Interviewer: The target is a bacterial DUF1330 domain-containing protein: MKGYWIAQSDVKDEAGHALYVKAAVEYLKRQGAKTLVVYRGRYEVVEGAPRSRQLVQEFPDYETALAAYHSEEYREIRKLRADTADVDLVIVEGVAPLL

The starting antibody Fv, numbered sequentially along each chain, is: VH: EVQLVESGGGLIQPGGSLRLSCVVSGFTSGGLEMSWIRQAPGKGLEWVSVIDHRGTTAYADSVKGRFTISRDSSQNTLYLQMNSLRAEDTAVYYCARLDGWHFAWGQGTLVTVSS VL: DIQMTQSPSPLSASVGDRVTITCQASQDVFGMINWYQQKPGKAPKLLIHDANKLEAGVPSRFSGSGSGTDFTFTISSLQPEDIATYYCQQYFFFIITFGGGTKVEIK

The two are predicted to dock like this:
């Protein structure tokens, strides 16, 4: 079963946040993540008041997704977004793949 | 089809102010992000400013503090207020609308800043 | 800001030649690269969106490819009407950036 980071964010400082994005993309690739959804694709708000950006990253499994977030390396990377964006991030396990 | 028409360009002295307008018409399915892009004579394309559906803005370093992007409450007209103009601001200014990958351009309006 | 490095800067070729223009982003843009053609006095015209998707009405001699940070634009057989400047453009980031342009001329 795969693991997932599902994030919604509102960016307050685009130039500063770009530094986080660069570091995070490089780091997450090394952790085996695949980007399934990245902002700038077409979207529509159909209910509620979600944040303006959606991101979905897929990991080989849930434990890998958790370890990626709780690592010392990601803790340092996360500091790059502390003042540049408001982020809601949840880490979830997917369902078993169909054969 | 989305159409964009810029206006408000002209000749202005350094230090002056000018306001560009861009009227958007045609079918719009939720393209919520608008940009100003300029091209100095004989040069490449340079992004100037963007505004999204929430009113969040960003500016190129070369124009920060001097230019202000905005749009009206109907969201059909985009503006660029240009203050403290310099000779290097001389360019054709395009407005553009991004709707997913679809990036539609106007025809441009010329701004000339010279003594 | 994301830098877009485009090469070659000028390019001369003969009618019928295969023309290749490359664009390198300073970081991953997830294939959110557009390619434009611009003729003097005109607004840029979109030819290719999302790295490899041909815009409706654009001749099939135009194509695009690439992923990550490296992207390629190709004219399979250069025609006289293809004399123009070509730009790559990323739109992944809120702050949009363009390549420096490639002026294509006939020898």
């Amino acid at each position: 079963m795969k693991g997932y980071w599902i994030a919604q964010s509102d960016v307050k400082d685009e130039a500063g946040h770009a530094l986080y994005v660069k570091a995070a993309v490089e780091y997450l690739k090394r952790q085996g993540a695949k980007t399934l959804v990245v902002y700038r694709g077409r979207y529509e708000v159909v209910e509620g008041a979600p944040r303006s950006r959606q991101l979905v990253q897929e990991f080989p499994d849930y434990e890998t997704a958790l370890a990626a977030y709780h690592s010392e390396e990601y803790r340092e990377i996360r500091k790059l977004r502390a003042d540049t964006a408001d982020v809601d991030l949840v880490i979830v396990e997917g369902v078993a793949p169909l054969l | 089809e989305v159409q964009l028409v810029e206006s408000g360009g002209g000749l202005i002295q350094p230090g002056g102010s000018l306001r560009l307008s861009c009227v958007v018409s045609g079918f719009t399915s939720g393209g919520l992000e608008m940009s100003w892009i300029r091209q100095a004579p004989g040069k490449g394309l340079e992004w100037v400013s963007v505004i999204d559906h929430r009113g969040t803005t960003a500016y190129a370093d070369s124009v920060k503090g001097r230019f202000t992007i905005s749009r009206d409450s109907s969201q059909n007209t985009l503006y660029l207020q240009m203050n403290s103009l310099r000779a290097e601001d001389t360019a054709v200014y395009y407005c553009a609308r991004l709707d997913g990958w679809h990036f539609a351009w106007g025809q441009g309006t010329l701004v000339t800043v010279s003594s | 800001d994301i830098q877009m490095t485009q090469s070659p800067s000028p390019l001369s070729a003969s009618v019928g030649d295969r023309v290749t223009i490359t664009c390198q982003a300073s970081q991953d843009v997830f294939g959110m690269i557009n390619w434009y053609q611009q003729k003097p006095g005109k607004a840029p015209k979109l030819l290719i969106h999302d790295a490899n998707k041909l815009e409706a009405g654009v001749p099939s001699r135009f194509s695009g490819s690439g992923s990550g940070t490296d992207f390629t634009f190709t004219i399979s057989s250069l025609q006289p009407e293809d004399i123009a400047t070509y730009y790559c453009q990323q739109y992944f980031f809120f702050i949009i950036t363009f390549g420096g342009g490639t002026k294509v001329e006939i020898k």

Designer: The structures and binding changes all come from computation, and none is measured.

Interviewer: True or false: with R to K at heavy position 54, the binder no longer binds as well as the starting baseline.

Designer: False; predicted binding is about the same. In CDR-H2, lysine keeps arginine's salt bridge to target D10 and its contact with S52, as befits another long, positive side chain. The baseline stays.

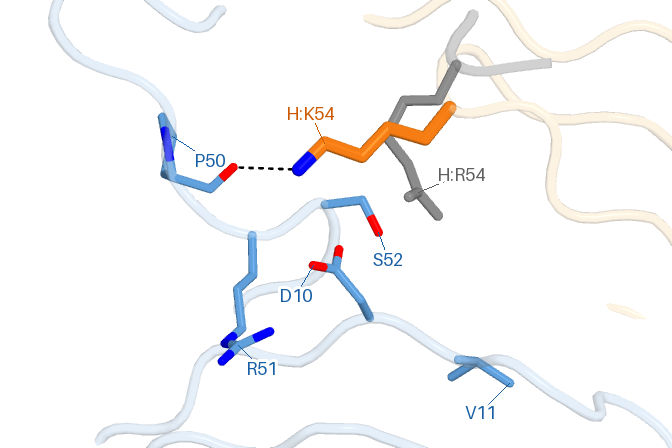
Heavy R to K at position 54 near target D10 and S52, with the old side chain gray, the new orange and the target blue. The close-ups each come from a single predicted structure, whose polar contacts are dashed; the text goes by what most predictions agree on, which may be fewer bonds.

Interviewer: How would three light substitutions change engagement: F to L at position 30, Y to F at 91, and F to H at 93?

Designer: Predicted engagement hardly changes, so none is kept. Light L30 retains target T35 but loses V25 and V38. Light F91 stops packing against target R40 but keeps their backbone hydrogen bond. Light H93 gives up target V21 and adds a backbone bond to R40, so losses and gains may offset.

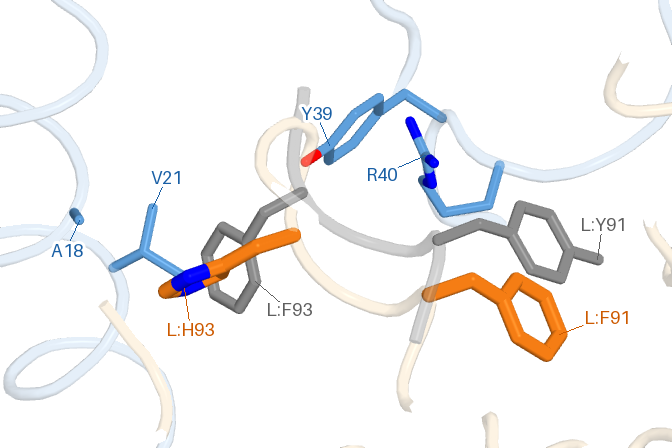
Light F to H at 93 and Y to F at 91, with target A18, V21, Y39 and R40.

Interviewer: In which direction does F to H at light position 92 push binding?

Designer: Sharply downward in the prediction, with no reliable bound arrangement. This CDR-L3 phenylalanine rests against target V21, V38 and Y39, a greasy patch that probably suits polar histidine poorly.

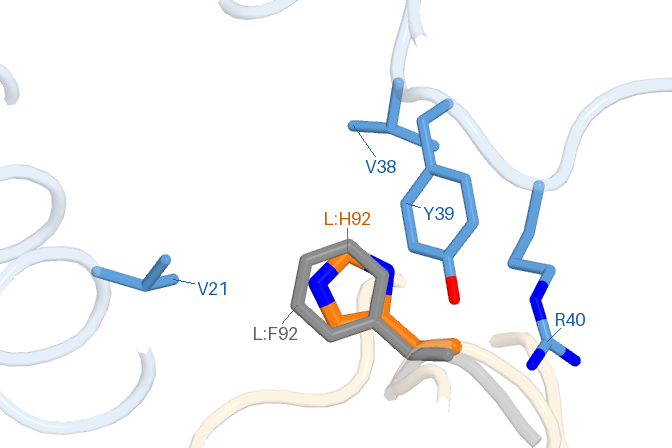
Light F to H at 92, with target V21, V38 and Y39.

Interviewer: True or false: binding falls with R to Y at heavy position 54, L to Y at heavy 98, and F to N at light 92.

Designer: True; the predicted fall is steep, and the binder cannot be placed confidently. Replacing light F92 is a plausible cause, but heavy 54 also surrenders its charge, and heavy 98, beside target R40, grows bulkier.

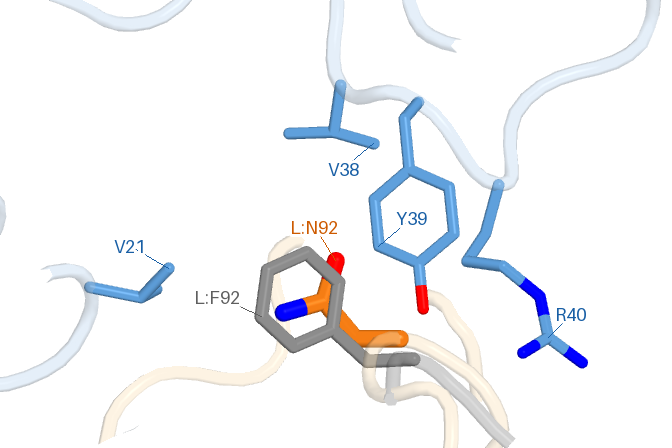
Light F to N at 92, with target V21, V38 and Y39.

Interviewer: How would F to L at light position 93 change engagement?

Designer: It strengthens predicted engagement and becomes the baseline. Phenylalanine presses against target A18 and V21, whereas leucine only brushes those, Y39 and R40. A smaller hydrophobic side chain may fit more easily, though the contacts alone don't explain the gain.

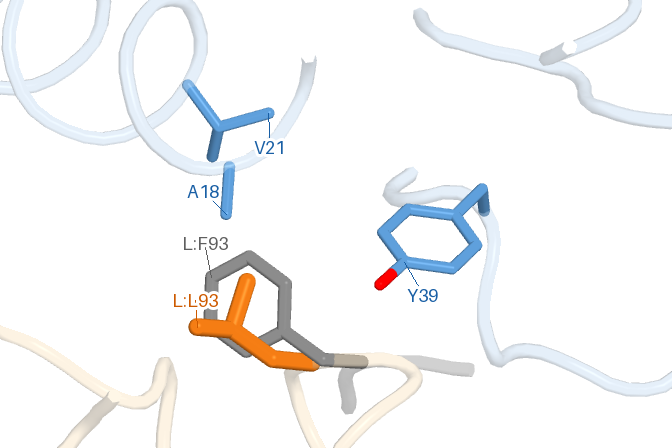
Light F to L at 93, with target A18, V21 and Y39.

Interviewer: Which way does binding move with R to N at heavy position 54, Q to N at light 27, and L to I at light 93?

Designer: Downward, by prediction, so the baseline holds. Heavy N54 loses the salt bridge to target D10. Light N27 trades packing on target K22 for a hydrogen bond to its backbone, and light I93 grazes the same residues as leucine. No single cause stands out.

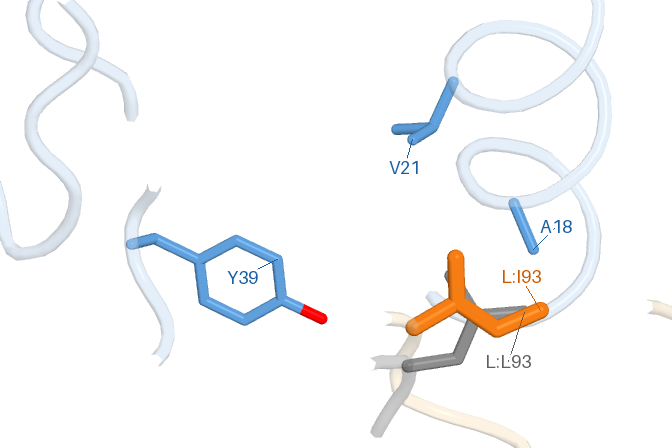
Light L to I at 93, with target A18, V21 and Y39.

Interviewer: True or false: R to D at heavy position 54 leaves the binder behind the baseline.

Designer: False; it is predicted to bind about as well. Aspartate makes no lasting target contact, so the salt bridge to D10 seems dispensable here. Arginine stays.

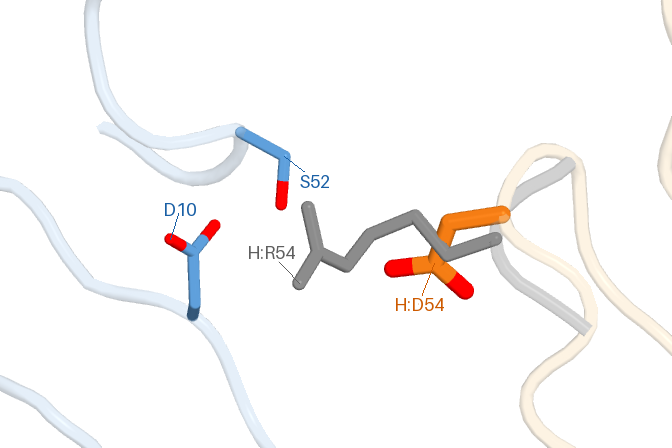
Heavy R to D at 54, with target D10 and S52.

Interviewer: What happens to engagement with E to Y at heavy position 33, F to M at light 30, and F to H at light 94?

Designer: Predicted engagement weakens greatly. Light H94 adds hydrogen bonds to target R40 and R53, but light M30 loses target V25, and heavy Y33 merely packs against target R40 where glutamate forms a salt bridge. That lost charge pair may matter, though it isn't isolated.

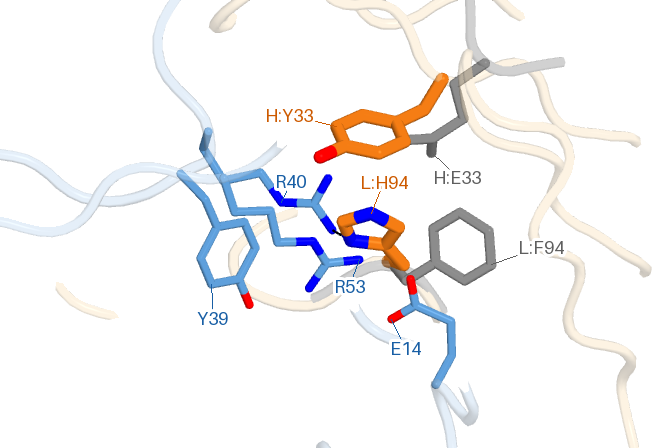
Light F to H at 94 and heavy E to Y at 33, with target E14, Y39, R40 and R53.

Interviewer: In which direction does F to D at light position 92 push binding?

Designer: Far downward in the model, leaving no trustworthy pose. Putting a charge against target V21 and V38 would mean shedding water with little in return.

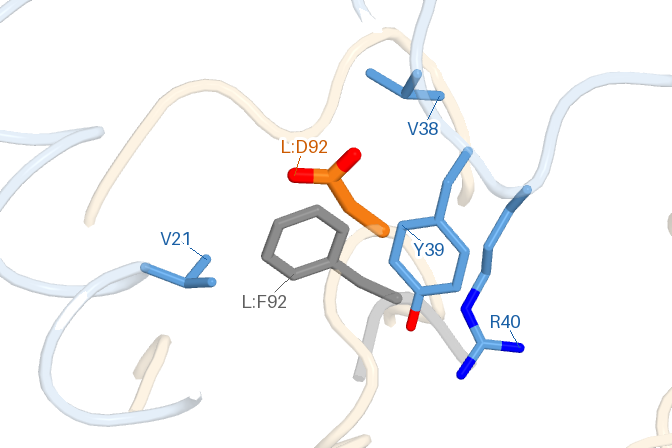
Light F to D at 92, with target V21, V38 and Y39.

Interviewer: True or false: with R to M at heavy position 54, the binder no longer matches the baseline.

Designer: False; predicted binding is similar. Methionine lets go of target D10, while light F30, F92 and I95 pick up packing elsewhere. Heavy 54 looks tolerant, and the baseline is unchanged.

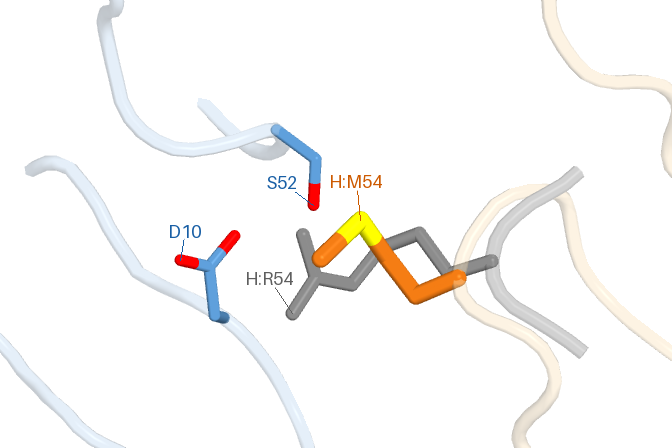
Heavy R to M at 54, with target D10 and S52.

Interviewer: How would engagement respond to R to N at heavy position 54, M to F at light 32, and Y to E at light 91?

Designer: It is expected to stay level, so none carries forward. Heavy N54 gives up the salt bridge, while light F32 adds target G41 to methionine's V38 and R40. Light E91 stops packing against target R40 but keeps their backbone bond, which needs no particular side chain.

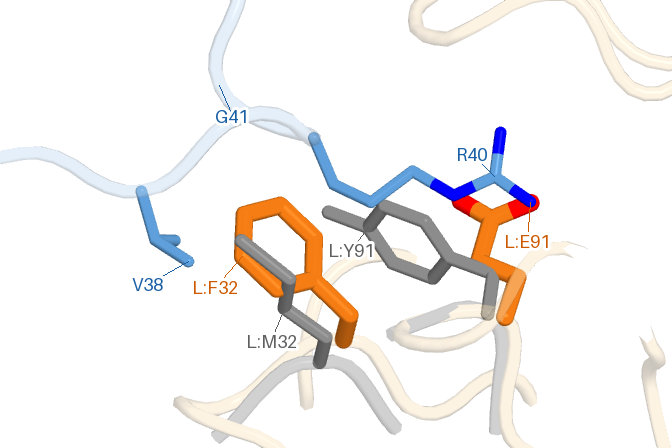
Light M to F at 32 and Y to E at 91, with target V38, R40 and G41.

Interviewer: Where does binding go with three light substitutions: F to L at position 30, F to Y at 92, and F to W at 94?

Designer: Steeply downward, as modelled. Light L30 loses target V25, light Y92 loses target V38, and light W94 keeps phenylalanine's contacts with target E14 and Y39. The greasy patch may dislike even an added hydroxyl, but the other substitutions could share the blame.

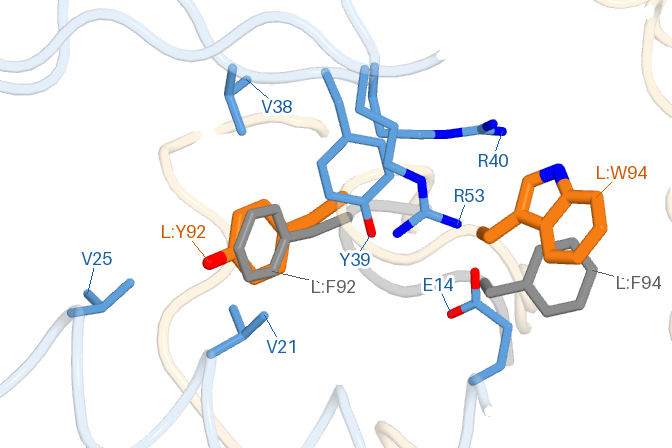
Light F to Y at 92 and F to W at 94, with target E14, V21, V38 and Y39.

Interviewer: True or false: binding drops with T to Y at heavy position 56, M to F at light 32, and F to Y at light 94.

Designer: False; predicted binding improves, and all three enter the baseline. Heavy Y56 packs against target E14, which threonine only skims. Light Y94 stays on E14 but loses a backbone bond to target Y39, and light F32 keeps target V38 and R40. Heavy R54 also gains a salt bridge to E14. Enclosing that glutamate may help, but the credit is collective.

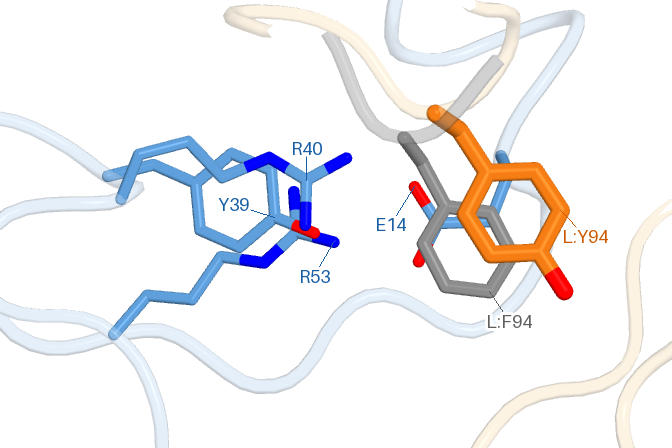
Light F to Y at 94, with target E14, Y39, R40 and R53.

Interviewer: How would D to N at heavy position 52 change engagement?

Designer: It strengthens computed engagement, giving a new baseline. Aspartate sits near target E14, negative against negative. Neutral asparagine probably relieves that repulsion, and it hydrogen-bonds to E14 and the target's V11 backbone. Heavy R54 loses its bridge to E14, while heavy E33 comes close to E14 and gains one to target R53.

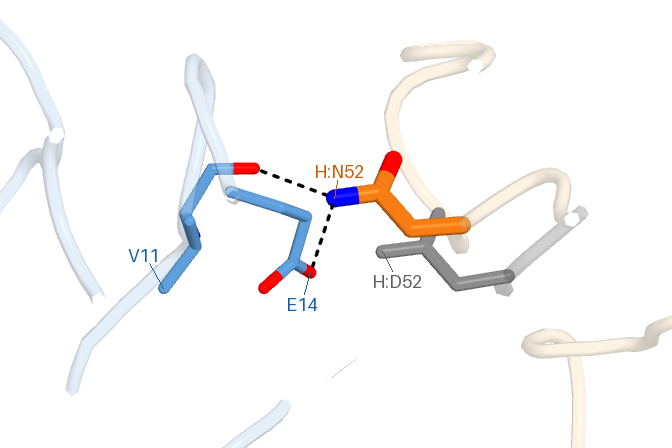
Heavy D to N at 52, with target V11 and E14 and the old binder laid onto the new pose.

Interviewer: In which direction do these heavy substitutions push binding: Y to K at position 56, D to N at 99, and G to V at 100?

Designer: Strongly downward, the model says. Heavy K56 abandons tyrosine's contacts along target K12 to A15, which may be costly. In CDR-H3, N99 loses faint contacts with target R40 and Y43, while V100 meets target R42. Their separate effects are unclear.

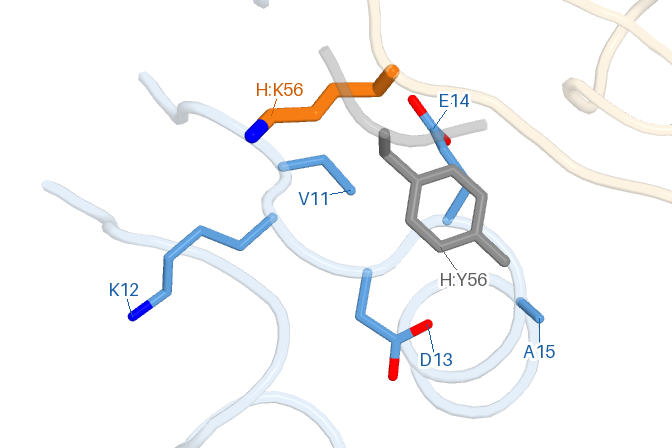
Heavy Y to K at 56, with target V11 through A15.

Interviewer: True or false: with G to L at heavy position 100, the binder falls short of the baseline.

Designer: True, its predicted binding is weaker. Leucine packs against target R42, which glycine hardly reaches, but heavy S29 loses target E44 and heavy E33 loses target R53. The bulk may shift the binder, or the loop may need glycine's flexibility.

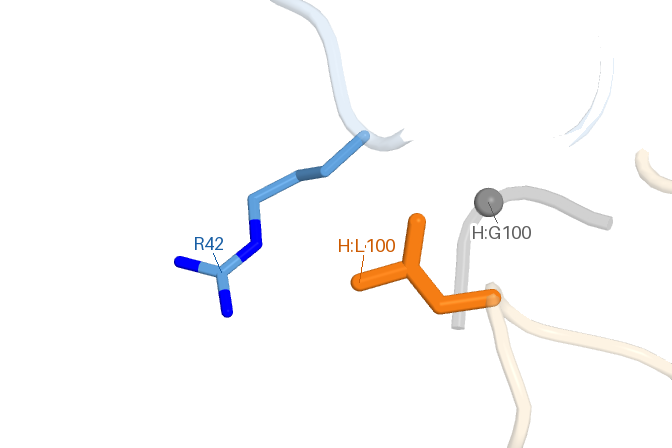
Heavy G to L at 100, with target R42 and the old binder laid onto the new pose.

Interviewer: What does G to N at light position 31 do to engagement?

Designer: Predicted engagement is essentially unchanged. Neither residue at this CDR-L1 position holds a contact with the target, and glycine stays.

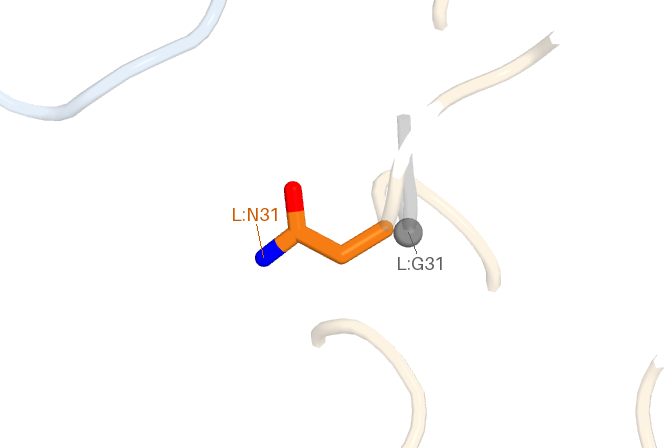
Light G to N at 31, with no target residue near enough to draw.

Interviewer: Which way does Y to M at light position 94 push binding?

Designer: Downward, in the prediction. Methionine keeps target E14 but loses A15, and the heavy chain's contacts with target E44 and R53 go too. Light L93 packs more closely, apparently without compensating. Tyrosine's broad ring probably seats better.

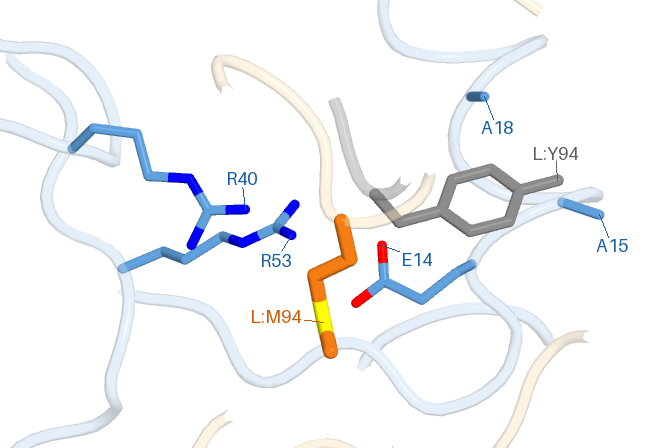
Light Y to M at 94, with target E14, A15, A18, R40 and R53.

Interviewer: Which design is best overall?

Designer: The one with heavy N52 and Y56 and light F32, L93 and Y94. It is predicted to bind far better than the start: VH: EVQLVESGGGLIQPGGSLRLSCVVSGFTSGGLEMSWIRQAPGKGLEWVSVINHRGYTAYADSVKGRFTISRDSSQNTLYLQMNSLRAEDTAVYYCARLDGWHFAWGQGTLVTVSS VL: DIQMTQSPSPLSASVGDRVTITCQASQDVFGFINWYQQKPGKAPKLLIHDANKLEAGVPSRFSGSGSGTDFTFTISSLQPEDIATYYCQQYFLYIITFGGGTKVEIK

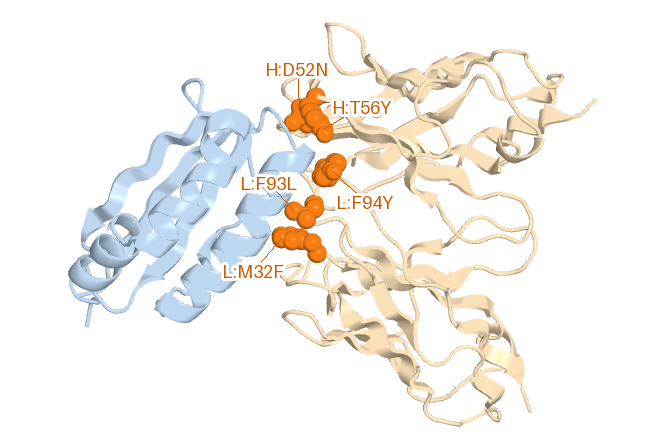
The final complex, target pale blue and binder pale orange, with changed side chains as orange spheres.

Interviewer: What does this target want from a binder?

Designer: The predictions favor hydrophobic cover for target V21, V25 and V38, supplied by phenylalanines at light 92 and 30, with leucine at light 93. Around target E14 they favor neutral asparagine at heavy 52 and tyrosines at heavy 56 and light 94. Target R40 takes backbone hydrogen bonds from CDR-L3 and a salt bridge from heavy E33, which looks worth keeping. Heavy 54 and light 31 tolerate the single substitutions tried. The predictions argue against polar or charged residues at light 92, a negative charge at heavy 52, and bulk at heavy 100.